Interviewer: The target is bacterial 6-carboxy-5,6,7,8-tetrahydropterin synthase.

Target sequence: MFTVTVRDRIMVAHSLAGEEFGPAQRLHGATYVVEAAFRGKSLDPSGVLVDIAKATSELRAVLADLDFQNLDELPAFTGRNRTTEAVAEVIGDELAARVGEGVLGNGVTSVAVTLRESDVAWVTYEAPRVLTEP

Starting minibinder: GRNRAVEYARDQLREKARADPTLKGLKLAFRSAVKYLMEQGVVTEEQGEALVVAFVKLEKKLPVGELFDVLMDKLAAFQ

The two are predicted to dock like this:
Amino acid sequence: MFTVTVRDRIMVAHSLAGEEFGPAQRLHGATYVVEAAFRGKSLDPSGVLVDIAKATSELRAVLADLDFQNLDELPAFTGRNRTTEAVAEVIGDELAARVGEGVLGNGVTSVAVTLRESDVAWVTYEAPRVLTEP
Amino acid sequence: GRNRAVEYARDQLREKARADPTLKGLKLAFRSAVKYLMEQGVVTEEQGEALVVAFVKLEKKLPVGELFDVLMDKLAAFQ
Repeated sequence: MFTVTVRDRIMVAHSLAGEEFGPAQRLHGATYVVEAAFRGKSLDPSGVLVDIAKATSELRAVLADLDFQNLDELPAFTGRNRTTEAVAEVIGDELAARVGEGVLGNGVTSVAVTLRESDVAWVTYEAPRVLTEP
Repeated sequence: GRNRAVEYARDQLREKARADPTLKGLKLAFRSAVKYLMEQGVVTEEQGEALVVAFVKLEKKLPVGELFDVLMDKLAAFQ
């Protein structure tokens, strides 16, 4: 099993619902370092799991919908608290859809997304595989 | 230096905003300016986060032309 990881960064505005969040209940900024880990066991004839340039551009395309946005107003978060876990899930599910469409080649079978708001704690979301119809 | 980096960022913001005078174009241009200044060490991460919050609040209150002027002034404050 191989894992190829590409990294990018976004800055967002959001607020977190719930009294336990204190000041974070008001609109504030957050910076996430986003790592997308593409996984598979099959290499192409050149010995490559995934073209790193393609993986990088696909990650940026997904992140562009979030970067410099107020997450409170985005349809992807309607009815959901805009926590790090929720952001990781939104990103991971979009990347998993691209994996399932074959955009990243035939060797990649899954993706995990790690969001780091600091260097001491982070969230990883392992997106479910996109199931193919018979 | 610092003043040169800020002048470059403001020139780029102006150029890109004139090329695409929509709100989306202004947002992308401002994002690029902020990220450039962060790379130059002129804008801290905390300051960049504050600029994002300011942007998302102001874009709902101001027409694009007035928003451009305010964003230019905000960048100039880092000189």

Designer: All structures and binding effects here are computed predictions, with no experimental measurements behind them.

Interviewer: The first mutant is K27W+E49S. Binder K27 touches target F68 and hydrogen-bonds to Q69, while binder E49 lies against target M11, G29 and A30 and hydrogen-bonds to T31. What happens?

Designer: It scores far below the parent sequence. No reliable bound arrangement emerges, so there are no new contacts to interpret, and neither substitution can be singled out.

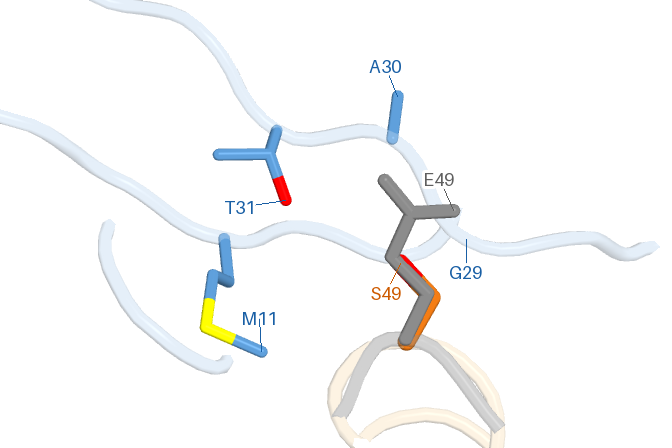
E49S beside target M11, G29, A30 and T31, with the old side chain gray, the new one orange and target residues blue. Each close-up shows one of several predicted models, with close polar atoms joined by dashes; a bond that most other predictions lack is treated as absent in the text.

Interviewer: What about E45S+V53S, in binder helix 3? E45 rests on target T31, and V53 on target H28.

Designer: Predicted affinity falls steeply. S53 still meets target H28, but S45 hardly reaches T31. Target F68 also loses binder V34 and gains F55. The smaller serines may cover the surface less well, though their effects cannot be separated.

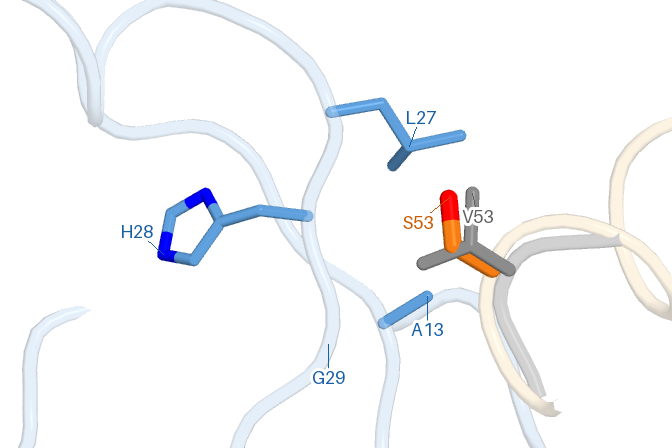
V53S with target A13, L27, H28 and G29.

Interviewer: And E49A alone, replacing the glutamate that spans target M11, G29, A30 and T31?

Designer: That is predicted to diminish binding. Alanine keeps only the contact with target G29, and the hydrogen bonds to T31 disappear. It is probably too short to cover this stretch of strand.

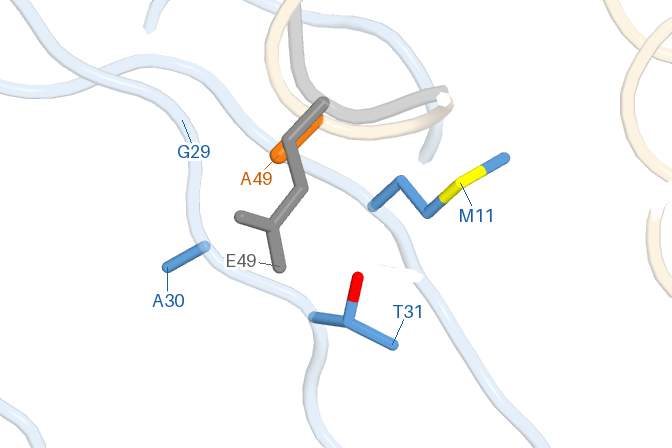
E49A with target M11, G29, A30 and T31.

Interviewer: In binder helix 2, R31 leans on target D67 and F68, forms a salt bridge with D67 and sits near R60. How does R31A fare?

Designer: It scores above the parent sequence and takes its place. A31 gives up target D67 but still touches F68. Removing a positive charge near target R60, along with a long flexible side chain, may be worth more than the salt bridge.

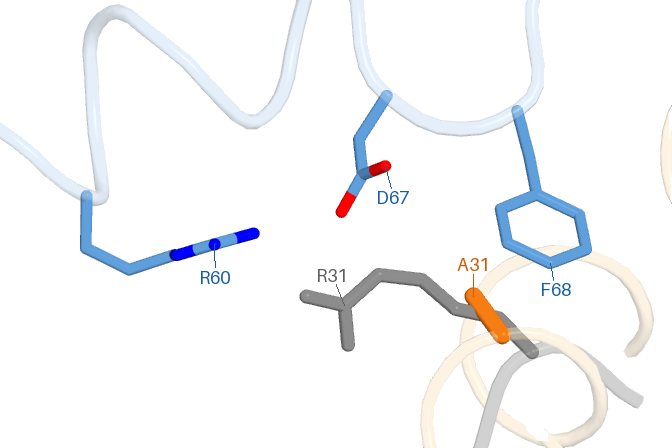
R31A with target R60, D67 and F68.

Interviewer: Next is K27Y. The lysine lies against target F68 and Q69 and hydrogen-bonds to Q69.

Designer: Predicted affinity falls sharply. Tyrosine keeps the contact and hydrogen bond with target Q69 but loses F68, and binder E59 now sits near the like-charged target E73. A rigid ring may be unable to follow the path that lysine takes across F68.

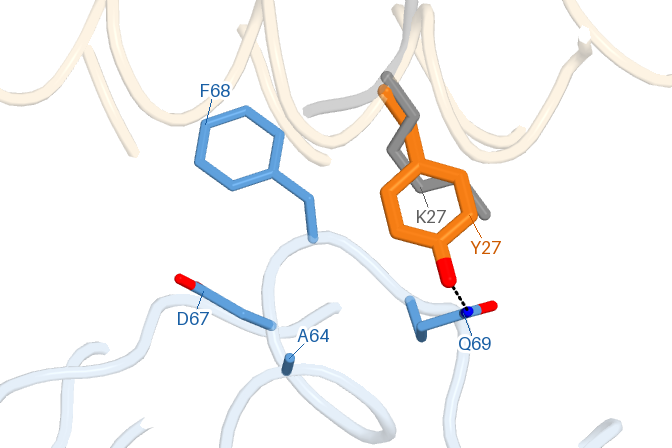
K27Y with target A64, D67, F68 and Q69.

Interviewer: Consider E45N+E49L+F55V+V56S, all in helix 3. Both glutamates contact target T31, F55 grazes target F68, and V56 sits against target A13, Q69 and N70.

Designer: This mutant scores far below the parent sequence. N45 hydrogen-bonds to target T31, L49 covers the glutamate's patch without its hydrogen bonds, and V55 still only grazes target F68. S56 retains just target N70, and binder K27 leaves F68. Losing the valine's nonpolar surface is a plausible cost, but that substitution is not isolated.

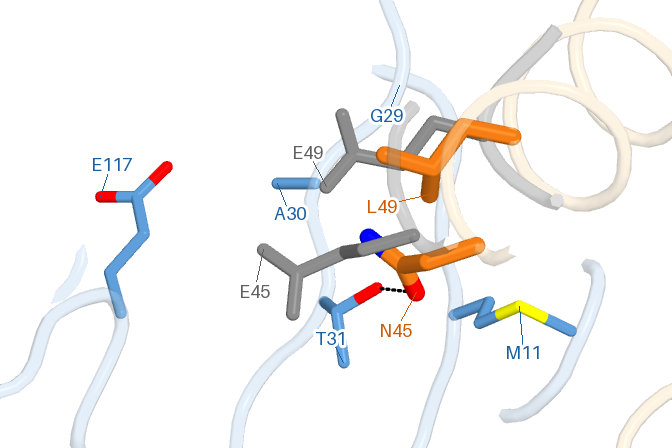
E49L and E45N with target M11, G29, A30, T31 and E117.

Interviewer: What does F55Y+E59N do? F55 only brushes target F68, and E59 has no lasting contact with the target.

Designer: It is predicted to boost binding, and both substitutions carry forward. Neither new residue gains a steady contact, so direct contacts don't explain the result. Binder K27 does trade its hydrogen bond to target Q69 for bonds to the backbone of A64 and D67. Removing a negative charge in the vicinity of target E73 might also help.

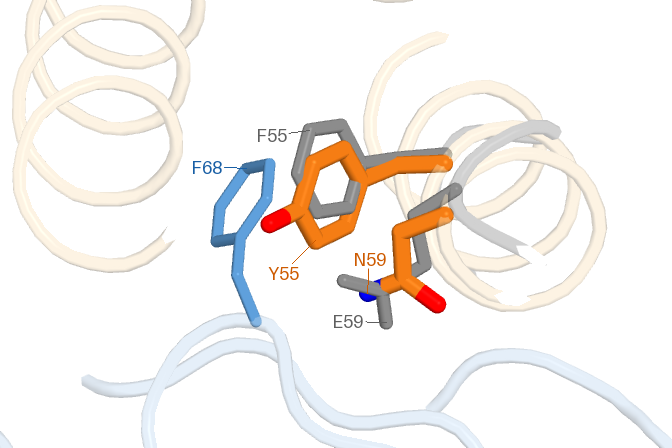
F55Y and E59N with target F68.

Interviewer: Now E49W puts a large ring where glutamate contacts target M11, G29 and A30 and hydrogen-bonds to T31.

Designer: Predicted affinity is about unchanged, and the parent sequence stays. Tryptophan lies on target G29 and A30 and hydrogen-bonds to T31, which also gains a bond from binder E45. The site apparently has room for bulk and does not require a negative charge.

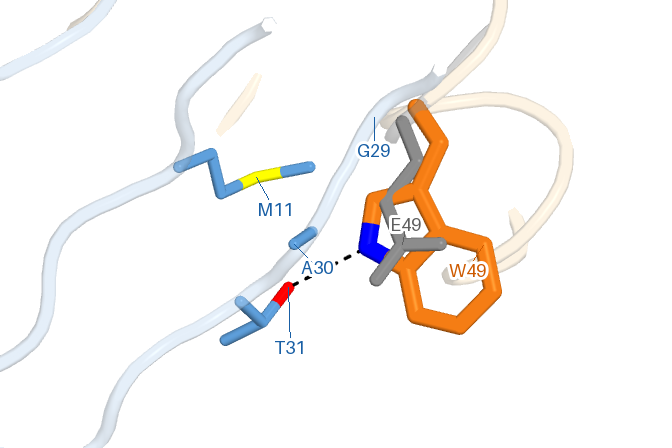
E49W with target M11, G29, A30 and T31.

Interviewer: How about A31K+V34D+K35I+E45D? A31 and V34 both touch target F68, K35 is near target R60, and E45 rests on target T31.

Designer: Together they are predicted to diminish binding greatly. K31 forms a salt bridge with target D67 but puts positive charge near R60, as arginine does. D34 leaves target F68 for M11, I35 meets target R9 and M11, and D45 has no steady partner. Binder K27 also loses its backbone hydrogen bonds. Aspartate in a nonpolar patch is probably costly, although any of these substitutions could contribute.

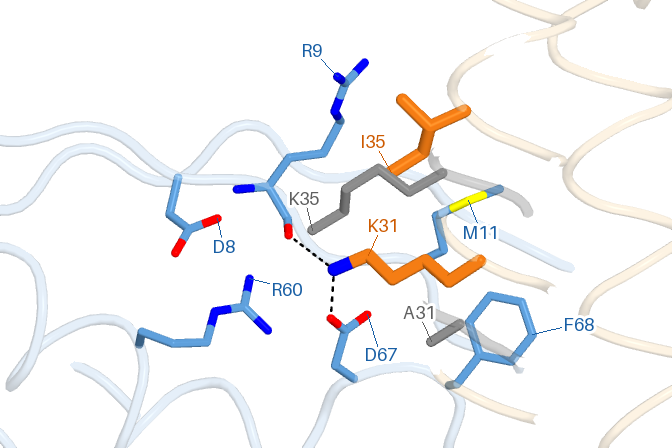
A31K and K35I with target R9, M11, R60, D67 and F68.

Interviewer: And E49L by itself? It replaces the glutamate that hydrogen-bonds to target T31 with a nonpolar side chain.

Designer: It scores level with the parent sequence and is not kept. Leucine loses those bonds but still covers target M11, G29 and A30, while binder E45 gains a hydrogen bond to target T31 and a salt bridge with R9. Alongside alanine and tryptophan, this suggests that reach matters more than charge at position 49.

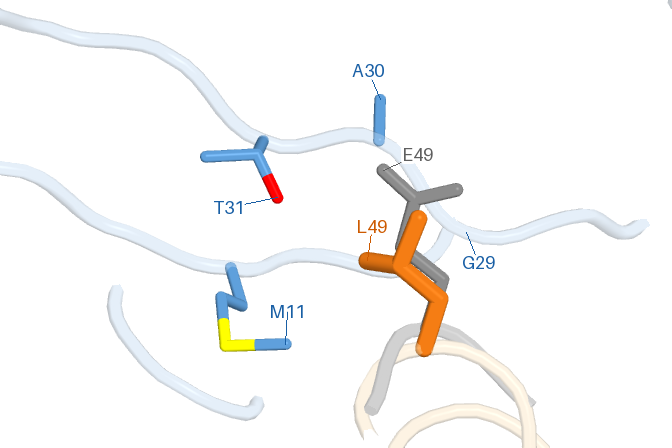
E49L with target M11, G29, A30 and T31.

Interviewer: Take K27R+E39D+E45Q+N59R. K27 touches target F68 and bonds to the backbone of A64 and D67, and E45 rests on target T31. Binder E39 and N59 have no steady partners.

Designer: Predicted affinity rises, and this becomes the parent sequence. R27 keeps the lysine's contacts and adds target Q69, while Q45 stays on target T31. D39 forms a salt bridge with target R9, and R59 forms one with target E73 and hydrogen-bonds to Q69. Binder K24 also pairs with target D65, and binder L28 meets target A64. Complementary charges around the nonpolar center probably help, though the credit belongs to the group.

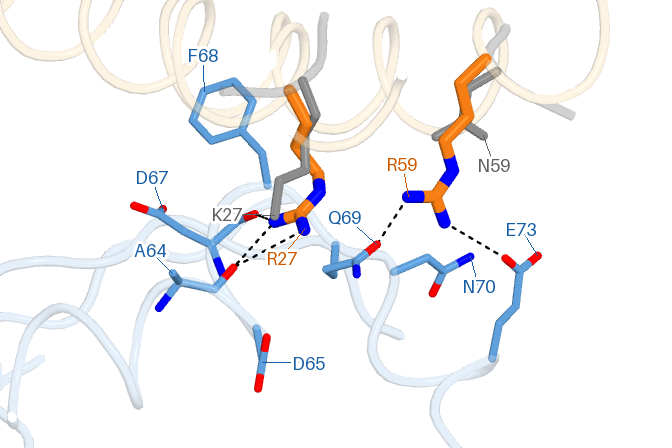
K27R and N59R with target A64, D67, F68, Q69 and E73.

Interviewer: What follows from Q45R+R59K? Q45 contacts target T31, and R59 links target Q69 and E73.

Designer: Predicted affinity holds about steady, so neither is adopted. R45 hydrogen-bonds to the backbone of target T31 and E117. K59 keeps target Q69 but loses the salt bridge with E73. The effects could cancel, or both could be small.

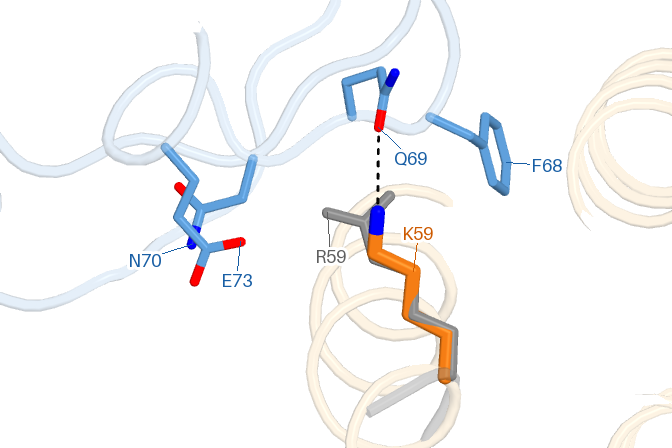
R59K with target F68, Q69, N70 and E73.

Interviewer: Then there is R27M+V34L+K35R+V52F. R27 bonds to the target backbone at A64 and D67, and V34 touches target F68. K35 contacts target R9, M11 and D67, while V52 nestles among target M11, V12, A13 and F68.

Designer: The mutant scores far below the parent sequence. M27 loses the backbone bonds, and both it and L34 only skim target F68. R35 keeps a salt bridge with target D67 but lies near the positive R9 and R60. F52 extends to target Q69, while binder L28 and F30 lose their contacts. Lost hydrogen bonds, repulsion and crowding may all play a part.

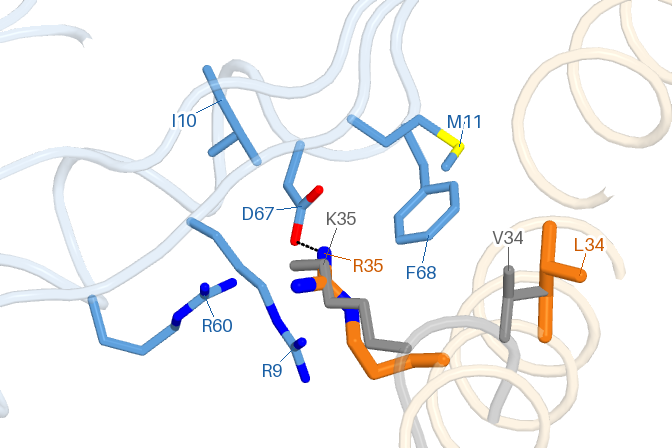
K35R and V34L with target R9, M11, R60, D67 and F68.

Interviewer: What about V52A+K60N? It shrinks the valine among target M11, V12, A13 and F68, and replaces a lysine paired with target E73.

Designer: It scores about even with the parent sequence, which is retained. A52 touches only target F68, N60 hydrogen-bonds to target E73, and binder E49 and K57 pick up target M11 and L27, respectively. Those contacts may compensate for the smaller side chain.

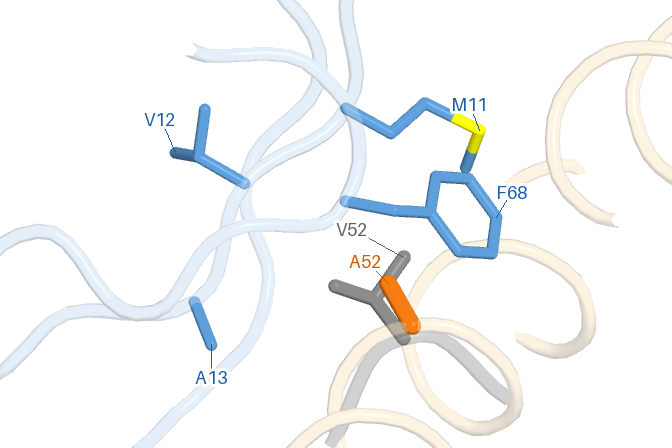
V52A with target M11, V12, A13 and F68.

Interviewer: L28F+A31L enlarges two helix 2 residues, which touch target A64 and F68, respectively. What is the result?

Designer: There is no clear change in predicted affinity, and the parent sequence stands. F28 stays on target A64, and L31 reaches target D67 as well as F68. Binder K24 and Y55 lose their target contacts. Leucine's fit suggests that position 31 tolerates some bulk when it is uncharged.

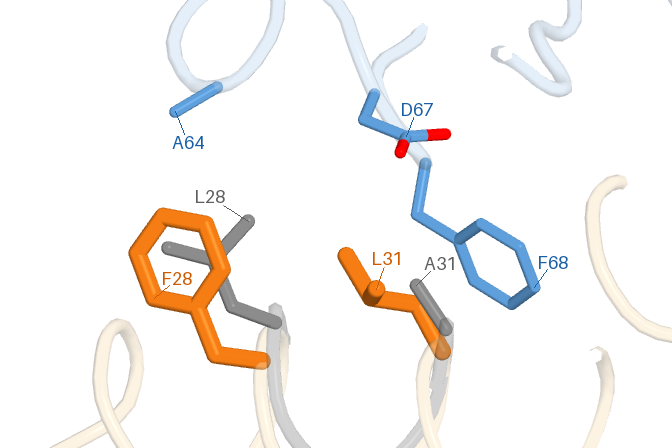
A31L and L28F with target A64, D67 and F68.

Interviewer: And R59K alone, where arginine hydrogen-bonds to target Q69 and forms a salt bridge with E73?

Designer: It scores much the same as the parent sequence, so arginine stays. Lysine retains only the bond to target Q69, which suggests that this particular salt bridge adds little.

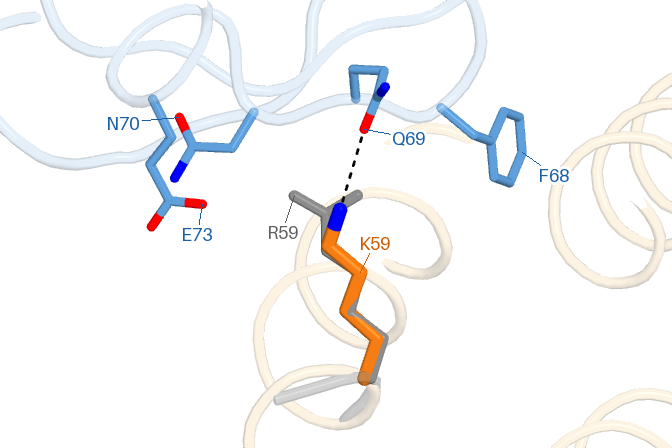
R59K with target F68, Q69, N70 and E73.

Interviewer: Which sequence ranks highest overall?

Designer: The one carrying K27R+R31A+E39D+E45Q+F55Y+E59R relative to the start. It scores far above the starting minibinder, and its interface is predicted with confidence.

Final sequence: GRNRAVEYARDQLREKARADPTLKGLRLAFASAVKYLMDQGVVTQEQGEALVVAYVKLRKKLPVGELFDVLMDKLAAFQ

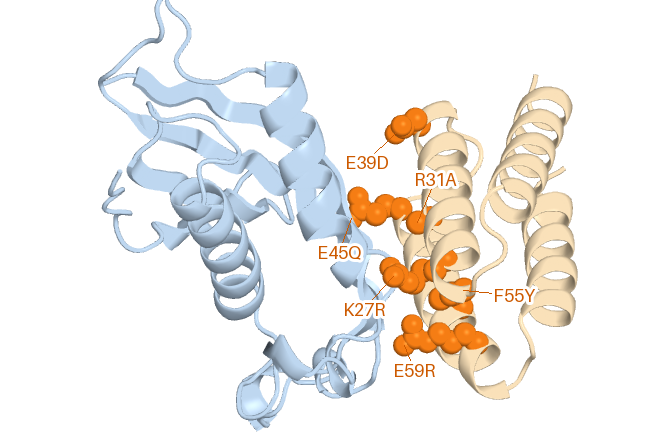
The final complex, with the target pale blue, the binder pale orange and side chains that differ from the start as orange spheres.

Interviewer: So what does this target want from a binder?

Designer: The predictions favor two helices covering target F68 and the strand from M11 to A13 with largely nonpolar side chains: binder F30, A31, V34, M38, V52, Y55 and V56. Position 31 does best uncharged. Position 27 suits arginine or lysine, which can lie across target F68 and bond to the nearby backbone. Position 49 needs enough reach to cover target G29 and A30, and glutamate, leucine and tryptophan all serve.

Around the edge, the favored design sets binder D39 against target R9, binder Q45 on target T31, and arginine or lysine at position 59 beside target Q69. The clearest things to avoid in the binder are tyrosine at 27, arginine at 31 and alanine at 49. Aspartate at 34 and serine at 53 or 56 also look unfavorable, though that evidence comes only from combined substitutions.